# Minibinder replacements against a DUF3168 domain protein

The target is a DUF3168 domain-containing protein from Mycoplasmatota.

Target sequence: MSFIEQLFQILDDVLPNRVSYGTNIVDVNETHVYPFIVYQEITDRVQTYADNKSAVRIITYQITLVTESKNPIFEEQLESALYQSGFNYQMITEYVNDDNSVTRVYEIKQEEIKYE

Starting binder sequence: SRFAGLSPAQLEFVRAYYYRFGREPGASPDDEEAVVEFLEEFLEENGDRMPSSLRERLREILRILEAQ

A model of the two together, with the target as the first chain:
Amino acid sequence: MSFIEQLFQILDDVLPNRVSYGTNIVDVNETHVYPFIVYQEITDRVQTYADNKSAVRIITYQITLVTESKNPIFEEQLESALYQSGFNYQMITEYVNDDNSVTRVYEIKQEEIKYE
Amino acid sequence: SRFAGLSPAQLEFVRAYYYRFGREPGASPDDEEAVVEFLEEFLEENGDRMPSSLRERLREILRILEAQ
Repeated sequence: MSFIEQLFQILDDVLPNRVSYGTNIVDVNETHVYPFIVYQEITDRVQTYADNKSAVRIITYQITLVTESKNPIFEEQLESALYQSGFNYQMITEYVNDDNSVTRVYEIKQEEIKYE
Repeated sequence: SRFAGLSPAQLEFVRAYYYRFGREPGASPDDEEAVVEFLEEFLEENGDRMPSSLRERLREILRILEAQ
């Protein structure tokens, strides 16, 4: 099972039927259905170690949680699920939107060892 | 109604997905033709990049809507 699929399953288990994948997040109207999660790959990079004999592919996924209002209990549920699944996540930012909903953003990095 | 073939979970899913990715300003999520057109276009443009279980869930919904 691919990493992108594993991540989808974890997120969908936490918030059934409210998880989308997309490279563009568009706030299209005032009749939003909260809460929801969108995630996407934001970078895919290869770095070579100084010894020039190995390389690491690093894929970064961004996870965006939007809730109707600040919901620390649900945030803990999501973060616990990511932690228990072994994902190395980091909360990047959080802000309040014009309709008083709260956007909370995480990044997850997946590393894959490559040899030249 | 084309939506009659969808389970309650499928209906909630496709409407939420349409709200996030496909809805134009002023469009109704109850507009069955718009939802079908959205799913067709979205899958054509993005299907190879999304998680496979999400892709297959959207394809199944589209198949049901088109059979109505």

Every structure here is computed and every effect on binding is predicted, not measured.

## Trial 1: p.Ala9Phe and p.Leu54Arg

Q: Briefly, how do p.Ala9Phe and p.Leu54Arg, in binder helices 1 and 3, change binding?

A: They erode predicted binding. Neither the start nor this variant can be placed reliably on the target, so contacts cannot explain the drop. The start remains the working design.

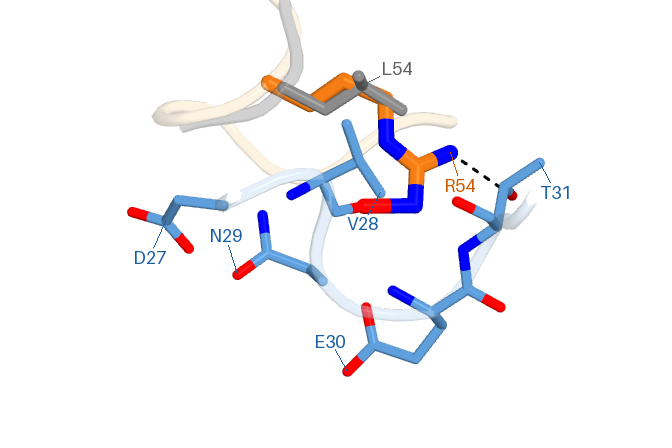
The p.Leu54Arg site near target Asp27 to Thr31, with the old binder overlaid on the new pose (old side chain gray, new orange, target residues blue). Each close-up shows one of several predicted models, with close polar atoms joined by dashes; some don't hold up in repeat predictions, and the text doesn't count them.

## Trial 2: p.Pro25Arg

Q: Is p.Pro25Arg, in a binder loop, likely to strengthen binding?

A: No, it is probably neutral. A flexible, charged residue replaces a rigid one, but the binder's placement stays uncertain. Pro25 is retained.

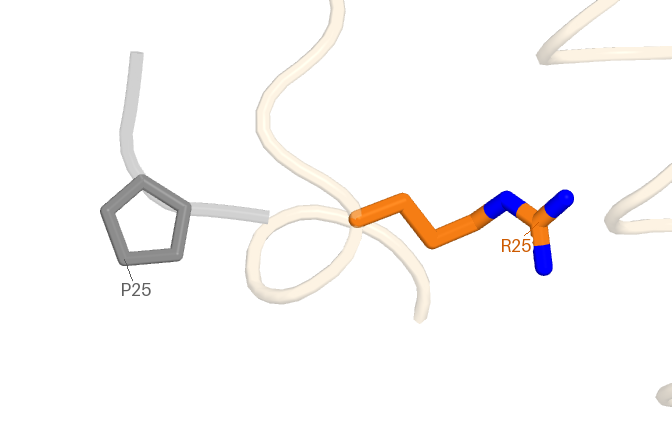
The p.Pro25Arg site, old binder overlaid on the new pose, with no target residue near enough to draw.

## Trial 3: p.Arg23Glu and p.Pro51Ile

Q: Do the loop replacements p.Arg23Glu and p.Pro51Ile reduce the binder's affinity?

A: Yes, they reduce predicted affinity. One reverses a charge and the other loosens the backbone, but without a dependable pose the cause is unclear. Both are dropped.

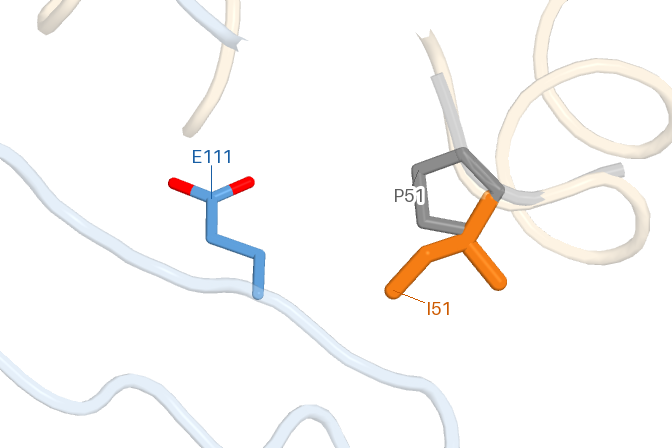
The p.Pro51Ile site near target Glu111, old binder overlaid on the new pose.

## Trial 4: p.Asn46Glu

Q: Up, down, or flat: binding after p.Asn46Glu in binder helix 2?

A: Up, by prediction. The binder now settles into a defined position, with Glu46 resting against target Thr23 and hydrogen bonding to it. Glutamate is longer than asparagine and a strong hydrogen bond acceptor, which may let it reach this target loop. The variant becomes the working design.

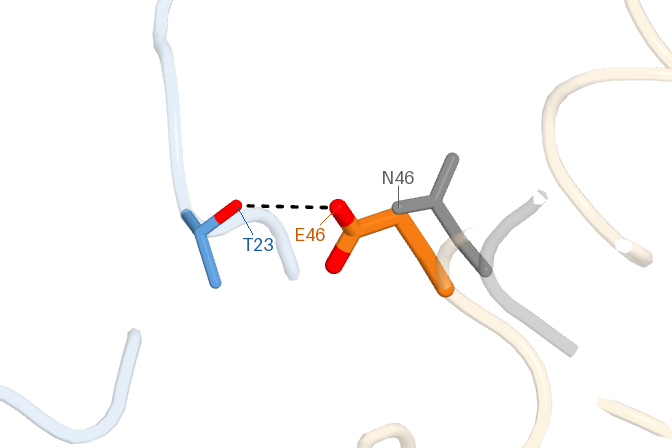
The p.Asn46Glu site with target Thr23.

## Trial 5: p.Pro25Trp and p.Ser53Tyr

Q: In your view, is the variant with p.Pro25Trp in a loop and p.Ser53Tyr in helix 3 a gain or a loss?

A: Seemingly a loss for predicted binding, and the pose becomes uncertain. Binder Pro25 has no lasting contact, whereas Ser53 hydrogen bonds to target Gln9 and Glu5, reaching the latter through its backbone too. A bulky ring may disrupt that close polar fit, though the tryptophan could also contribute. Neither is kept.

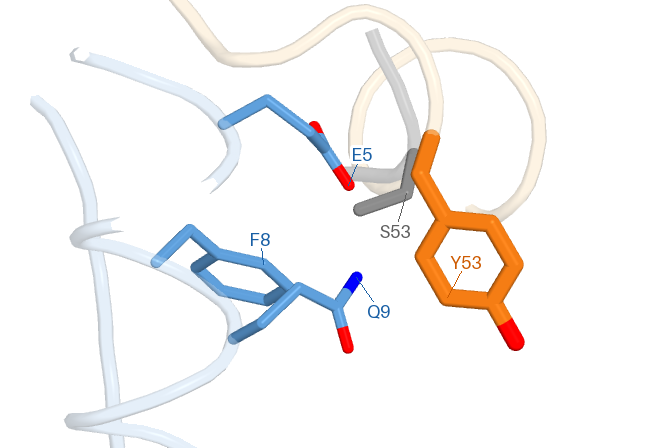
The p.Ser53Tyr variant overlaid on the earlier pose, with target Glu5, Phe8 and Gln9.

## Trial 6: p.Arg20Thr

Q: Where does p.Arg20Thr, in helix 1, land relative to the working design?

A: Above it in predicted binding. Binder Arg20 lies against target Phe36 and forms a backbone-to-backbone hydrogen bond with Val26. Threonine preserves that bond and leans on target Ile25 instead. A short, uncharged side chain plausibly suits these hydrophobic neighbors better than a long, charged one. Thr20 is carried forward.

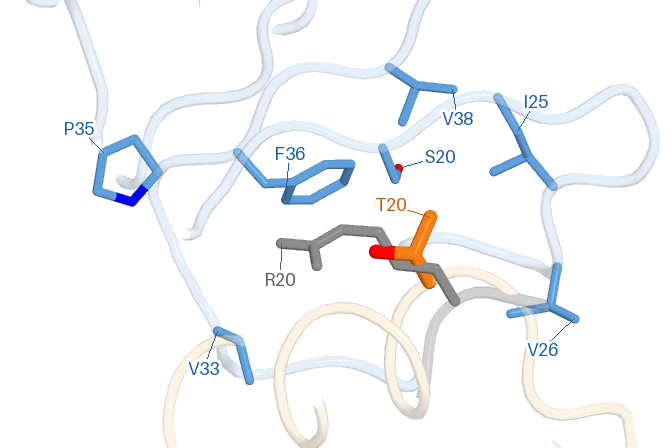
The p.Arg20Thr site with target residues including Ile25, Val26 and Phe36.

## Trial 7: p.Ala9Gln and p.Gly22Val

Q: What do p.Ala9Gln in helix 1 and p.Gly22Val in a loop do to binding?

A: They leave predicted binding about as it is. Binder position 9 only grazes target Asn17 either way, and position 22 trades a faint touch on target Val26 for one on Asn29. Binder Thr20 loses its backbone bond to Val26 and binder Phe21 leaves Ile25, apparently at little net cost. The working design stands.

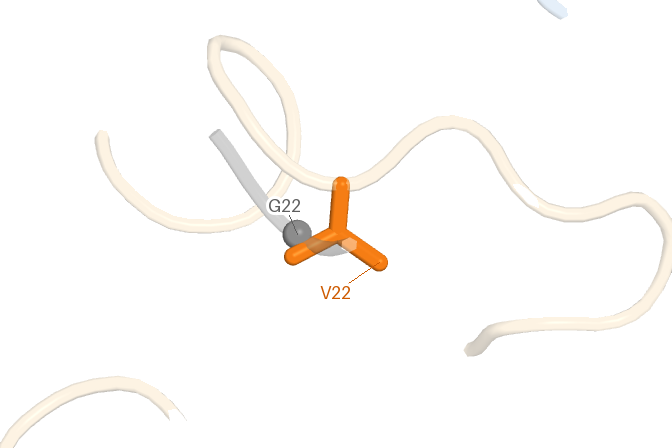
The p.Gly22Val site, with no target residue within drawing range.

## Trial 8: p.Leu54Tyr

Q: Is p.Leu54Tyr, in helix 3, likely to strengthen binding?

A: No, it probably weakens it. Binder Leu54 nestles against target Phe8, Ser20 and Tyr21, and with tyrosine there the binder has no trustworthy placement. Aromatic neighbors might seem to invite another ring, but the space may be too tight for one. Leu54 stays.

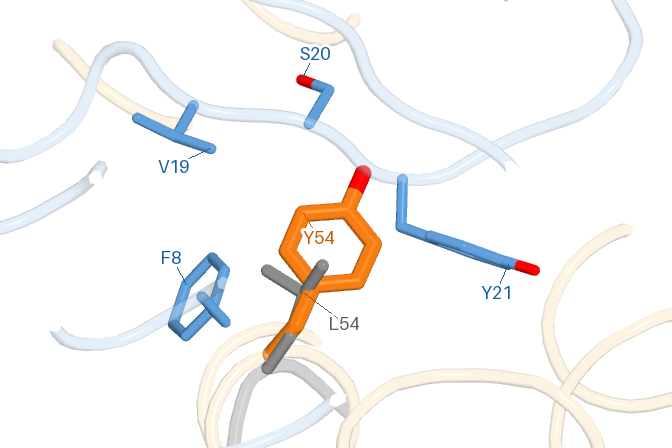
The p.Leu54Tyr site with target Phe8, Val19, Ser20 and Tyr21.

## Trial 9: p.Glu12Arg and p.Pro51Leu

Q: Do p.Glu12Arg in helix 1 and p.Pro51Leu in a loop reduce affinity?

A: Yes, the computed affinity falls, and the binder docks differently. In the working design, Glu12 touches target Asn17 and forms a salt bridge with Arg18, while Pro51 sits against target Ile4, Glu5, Phe8, Tyr21 and Tyr39.

In the variant, binder Arg12 meets target Glu30 and Val33, bonding to the Glu30 backbone, and Leu51 touches target Asn24 and bonds to it through its own backbone. Charge repulsion from Arg18 or loss of the proline's snug fit could be responsible. Both replacements are discarded.

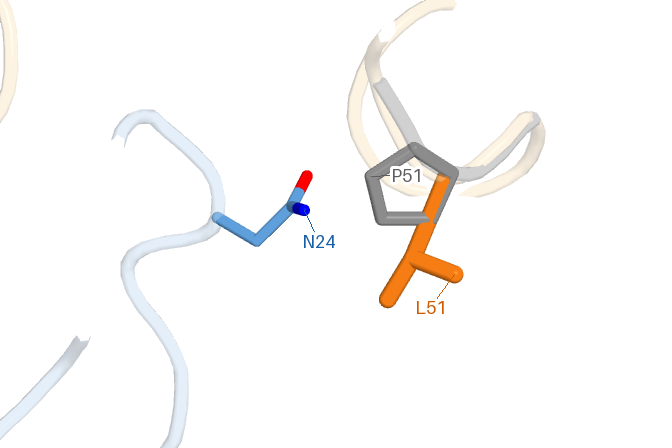
The p.Pro51Leu site with target Asn24, old binder overlaid on the new pose.

## Trial 10: p.Tyr19Phe

Q: Does binding go up, go down, or stay flat after p.Tyr19Phe in helix 1?

A: It stays flat in the prediction. Either ring lies against target Thr31 and Val33, suggesting that the hydroxyl adds little. Binder Leu54 loses contact with target Tyr21 without an evident penalty. The replacement is not adopted.

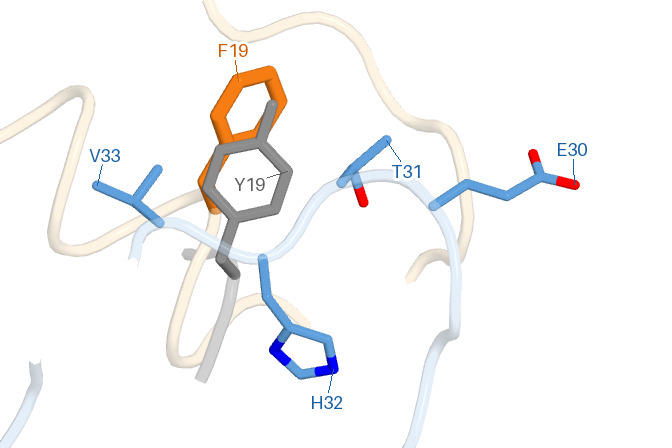
The p.Tyr19Phe site with target Glu30, Thr31, His32 and Val33.

## Trial 11: p.Ala9Val and p.Arg57Leu

Q: Would you call p.Ala9Val in helix 1 with p.Arg57Leu in helix 3 a gain or a loss?

A: Seemingly neither; predicted binding is a wash, although the pose changes. Binder Arg57 gives up a salt bridge with target Asp12 and a hydrogen bond to Asn17, and Leu57 rests on target Ile4 and Glu5. Binder position 9 moves from skimming Asn17 to contacting target Met1, Glu5 and Gln9. The new packing may offset the lost polar bonds. The working design is unchanged.

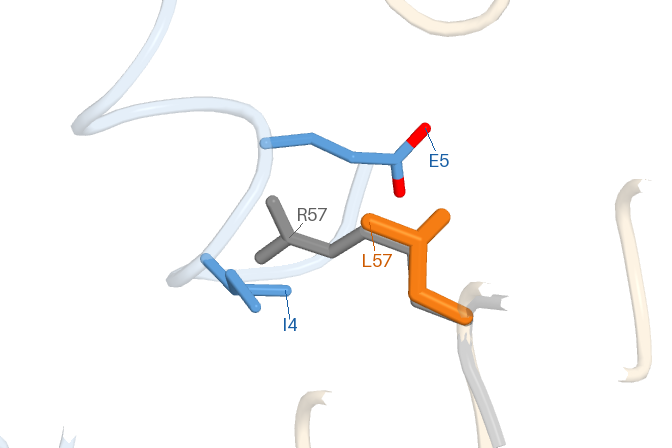
The p.Arg57Leu site with target Ile4 and Glu5, old binder overlaid on the new pose.

## Trial 12: p.Pro25Asn and p.Arg57Thr

Q: Where does the variant with p.Pro25Asn in a loop and p.Arg57Thr in helix 3 fall against the working design?

A: Far below it in predicted binding, with no reliable placement. Binder Pro25 only brushes target Glu30, so losing Arg57's bonds to target Asp12 and Asn17 is a tempting explanation. Yet trial 11 tolerates that loss in another pose. Threonine may offer no comparable packing, or the loop change may matter. Neither replacement is kept.

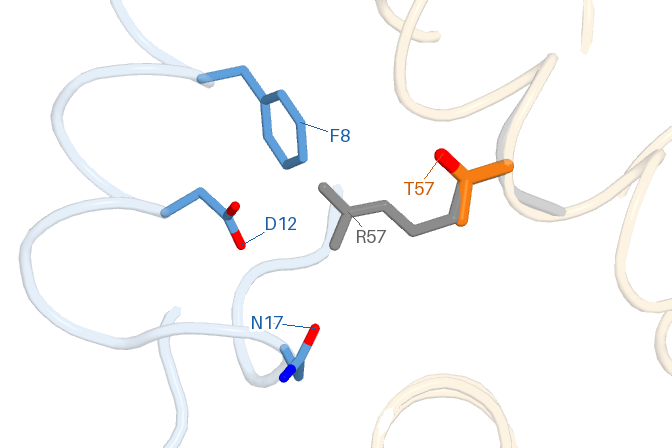
The p.Arg57Thr variant overlaid on the earlier pose, with target Phe8, Asp12 and Asn17.

## Trial 13: p.Phe42Lys and p.Arg49Leu

Q: Briefly, how do p.Phe42Lys and p.Arg49Leu, both in helix 2, change binding?

A: They greatly boost predicted binding. Binder Phe42 only skims target Tyr21 and Gly22, whereas Lys42 hydrogen bonds to target Ser20 and the Tyr21 backbone. Binder Arg49 is marginally in touch with target Ile4, Tyr21 and Thr23, whereas Leu49 presses against Tyr21. A donor for the strand's oxygens and a hydrophobic partner for its tyrosine both make chemical sense, but their shares cannot be separated.

The pose also shifts. Binder Tyr17 moves its hydrogen bond from the target Tyr21 backbone to Ser20, binder Thr20 gains target Phe36, and binder Phe21 gains target Arg18. The salt bridge from binder Glu12 to Arg18 and the backbone bond from Thr20 to target Val26 disappear. Both replacements enter the working design.

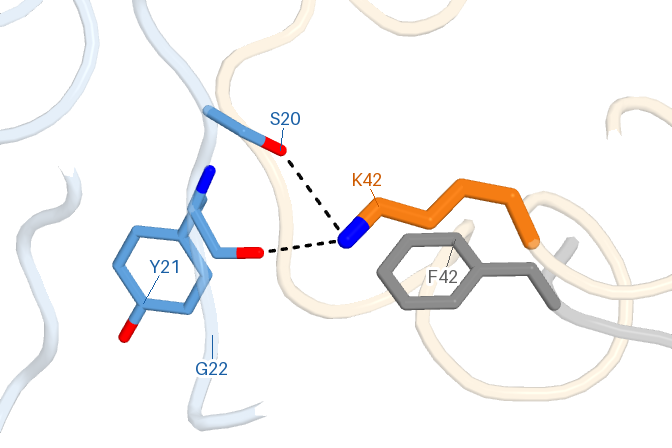
The p.Phe42Lys site with target Ser20, Tyr21 and Gly22.

## Trial 14: p.Ala16Asn

Q: Is p.Ala16Asn, in helix 1, likely to strengthen binding?

A: No, it probably weakens it sharply. Binder Ala16 scarcely reaches target Asn17, while the larger asparagine lies against target Arg18 and the pose shifts. Binder Glu12 regains its salt bridge, but Tyr17 loses its bond to target Ser20, and binder Phe21 leaves target Arg18 and Val19. The added bulk may push helix 1 off more valuable contacts. Ala16 stays.

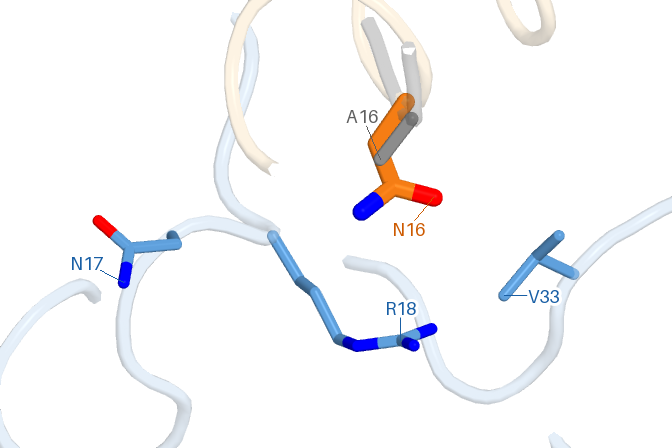
The p.Ala16Asn site with target Asn17, Arg18 and Val33, old binder overlaid on the new pose.

## Trial 15: p.Phe21Leu and p.Leu54Ala

Q: Do p.Phe21Leu in helix 1 and p.Leu54Ala in helix 3 reduce affinity?

A: Yes, predicted affinity drops steeply, and the docking becomes uncertain. Binder Phe21 covers target Arg18, Val19, Ser20, Phe36 and Val38, and Leu54 leans on target Phe8. Shrinking both probably leaves hydrophobic surface poorly filled, though neither can be blamed alone. Both replacements are set aside.

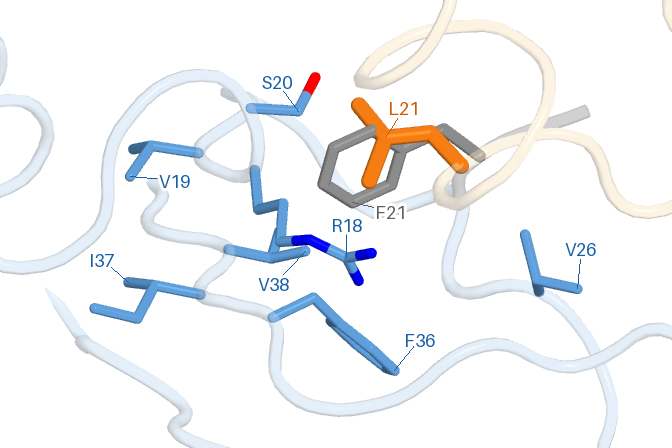
The p.Phe21Leu variant overlaid on the earlier pose, with target residues including Arg18, Val19, Ser20, Phe36 and Val38.

## Trial 16: p.Tyr19Arg and p.Leu54Glu

Q: Up, down, or flat: binding after p.Tyr19Arg in helix 1 and p.Leu54Glu in helix 3?

A: Up, according to the prediction. Binder position 19 loosens its contact with target Val33. Glu54 keeps leucine's contact with target Phe8 and adds hydrogen bonds to Tyr39 and the Tyr21 backbone. Elsewhere, binder Glu46 takes up contact with target Tyr21 as Pro51 leaves it, and binder Ser53 bonds to target Gln9.

Glutamate may fit because it combines moderate size with an accepting tip, unlike the arginine, tyrosine and alanine tried here. Its effect is not isolated from that of Arg19, however. Both are carried forward.

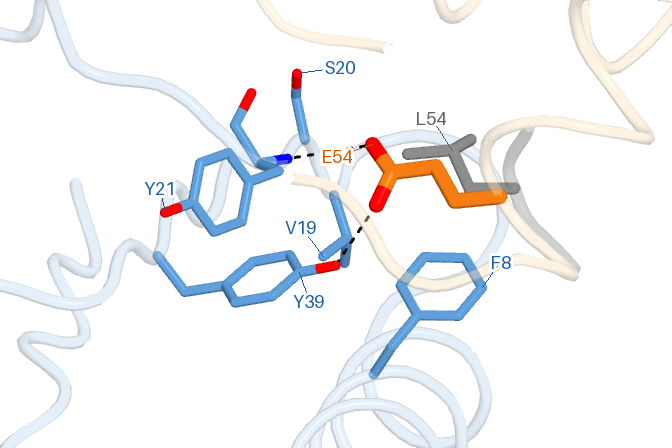
The p.Leu54Glu site with target residues including Phe8, Tyr21 and Tyr39.

## Trial 17: p.Gly22Asn and p.Glu41Arg

Q: Do you see p.Gly22Asn in a loop with p.Glu41Arg in helix 2 as a gain or a loss?

A: Seemingly neither, as predicted binding hardly moves. These binder positions make no persistent contact with the target before or after, which may be why even a charge reversal passes unnoticed. The working design stands.

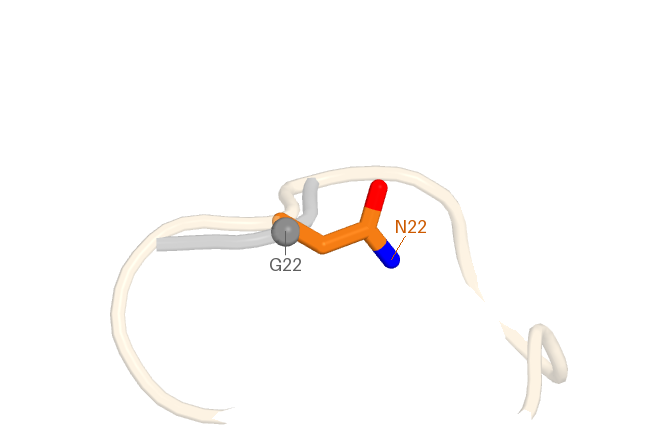
The p.Gly22Asn site, with no target residue close enough to show.

## The final design

The best design overall comes from trial 16 and carries p.Tyr19Arg, p.Arg20Thr, p.Phe42Lys, p.Asn46Glu, p.Arg49Leu and p.Leu54Glu. Its predicted binding is far better than the start's, and its interface is modelled with confidence.

Final binder sequence: SRFAGLSPAQLEFVRAYYRTFGREPGASPDDEEAVVEFLEEKLEEEGDLMPSSERERLREILRILEAQ

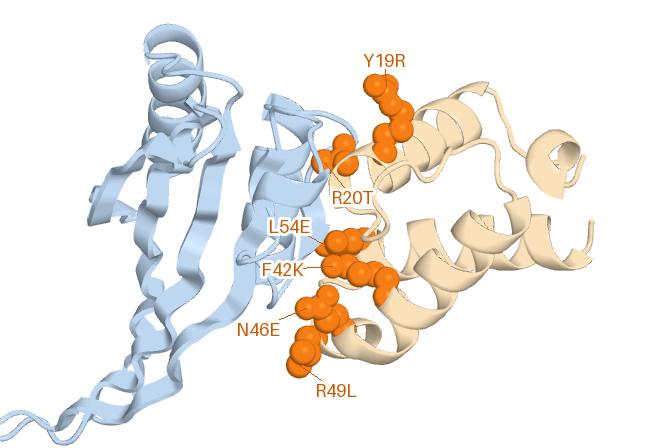
The whole final complex, target pale blue and binder pale orange, with side chains that differ from the start as orange spheres.

## What this target wants

Around the target's strands, the predictions favor hydrophobic cover paired with hydrogen bonding. Binder Phe21 supplies a broad ring over target Val19, Phe36 and Val38, with compact Thr20 beside Phe36 and Phe13 against Asn17. Binder Leu49 and Met50 give target Tyr21 nonpolar company. Polar tips on binder Tyr17 and Lys42 engage target Ser20, while acidic Glu46 reaches the target Thr23 backbone and Glu54 reaches Tyr39.

Along the target's helix, they favor binder Pro51 against Ile4 and Phe8, small Ser52 and Ser53 bonding to Glu5, and, in this pose, positively charged Arg57 opposite Asp12.

They argue against asparagine at binder position 16 and tyrosine at 54. With less certainty, since these replacements come in pairs, they discourage shrinking Phe21, replacing Pro51, enlarging Ser53 or putting threonine at 57. Binder positions 22 and 41 appear tolerant but bring no predicted gain.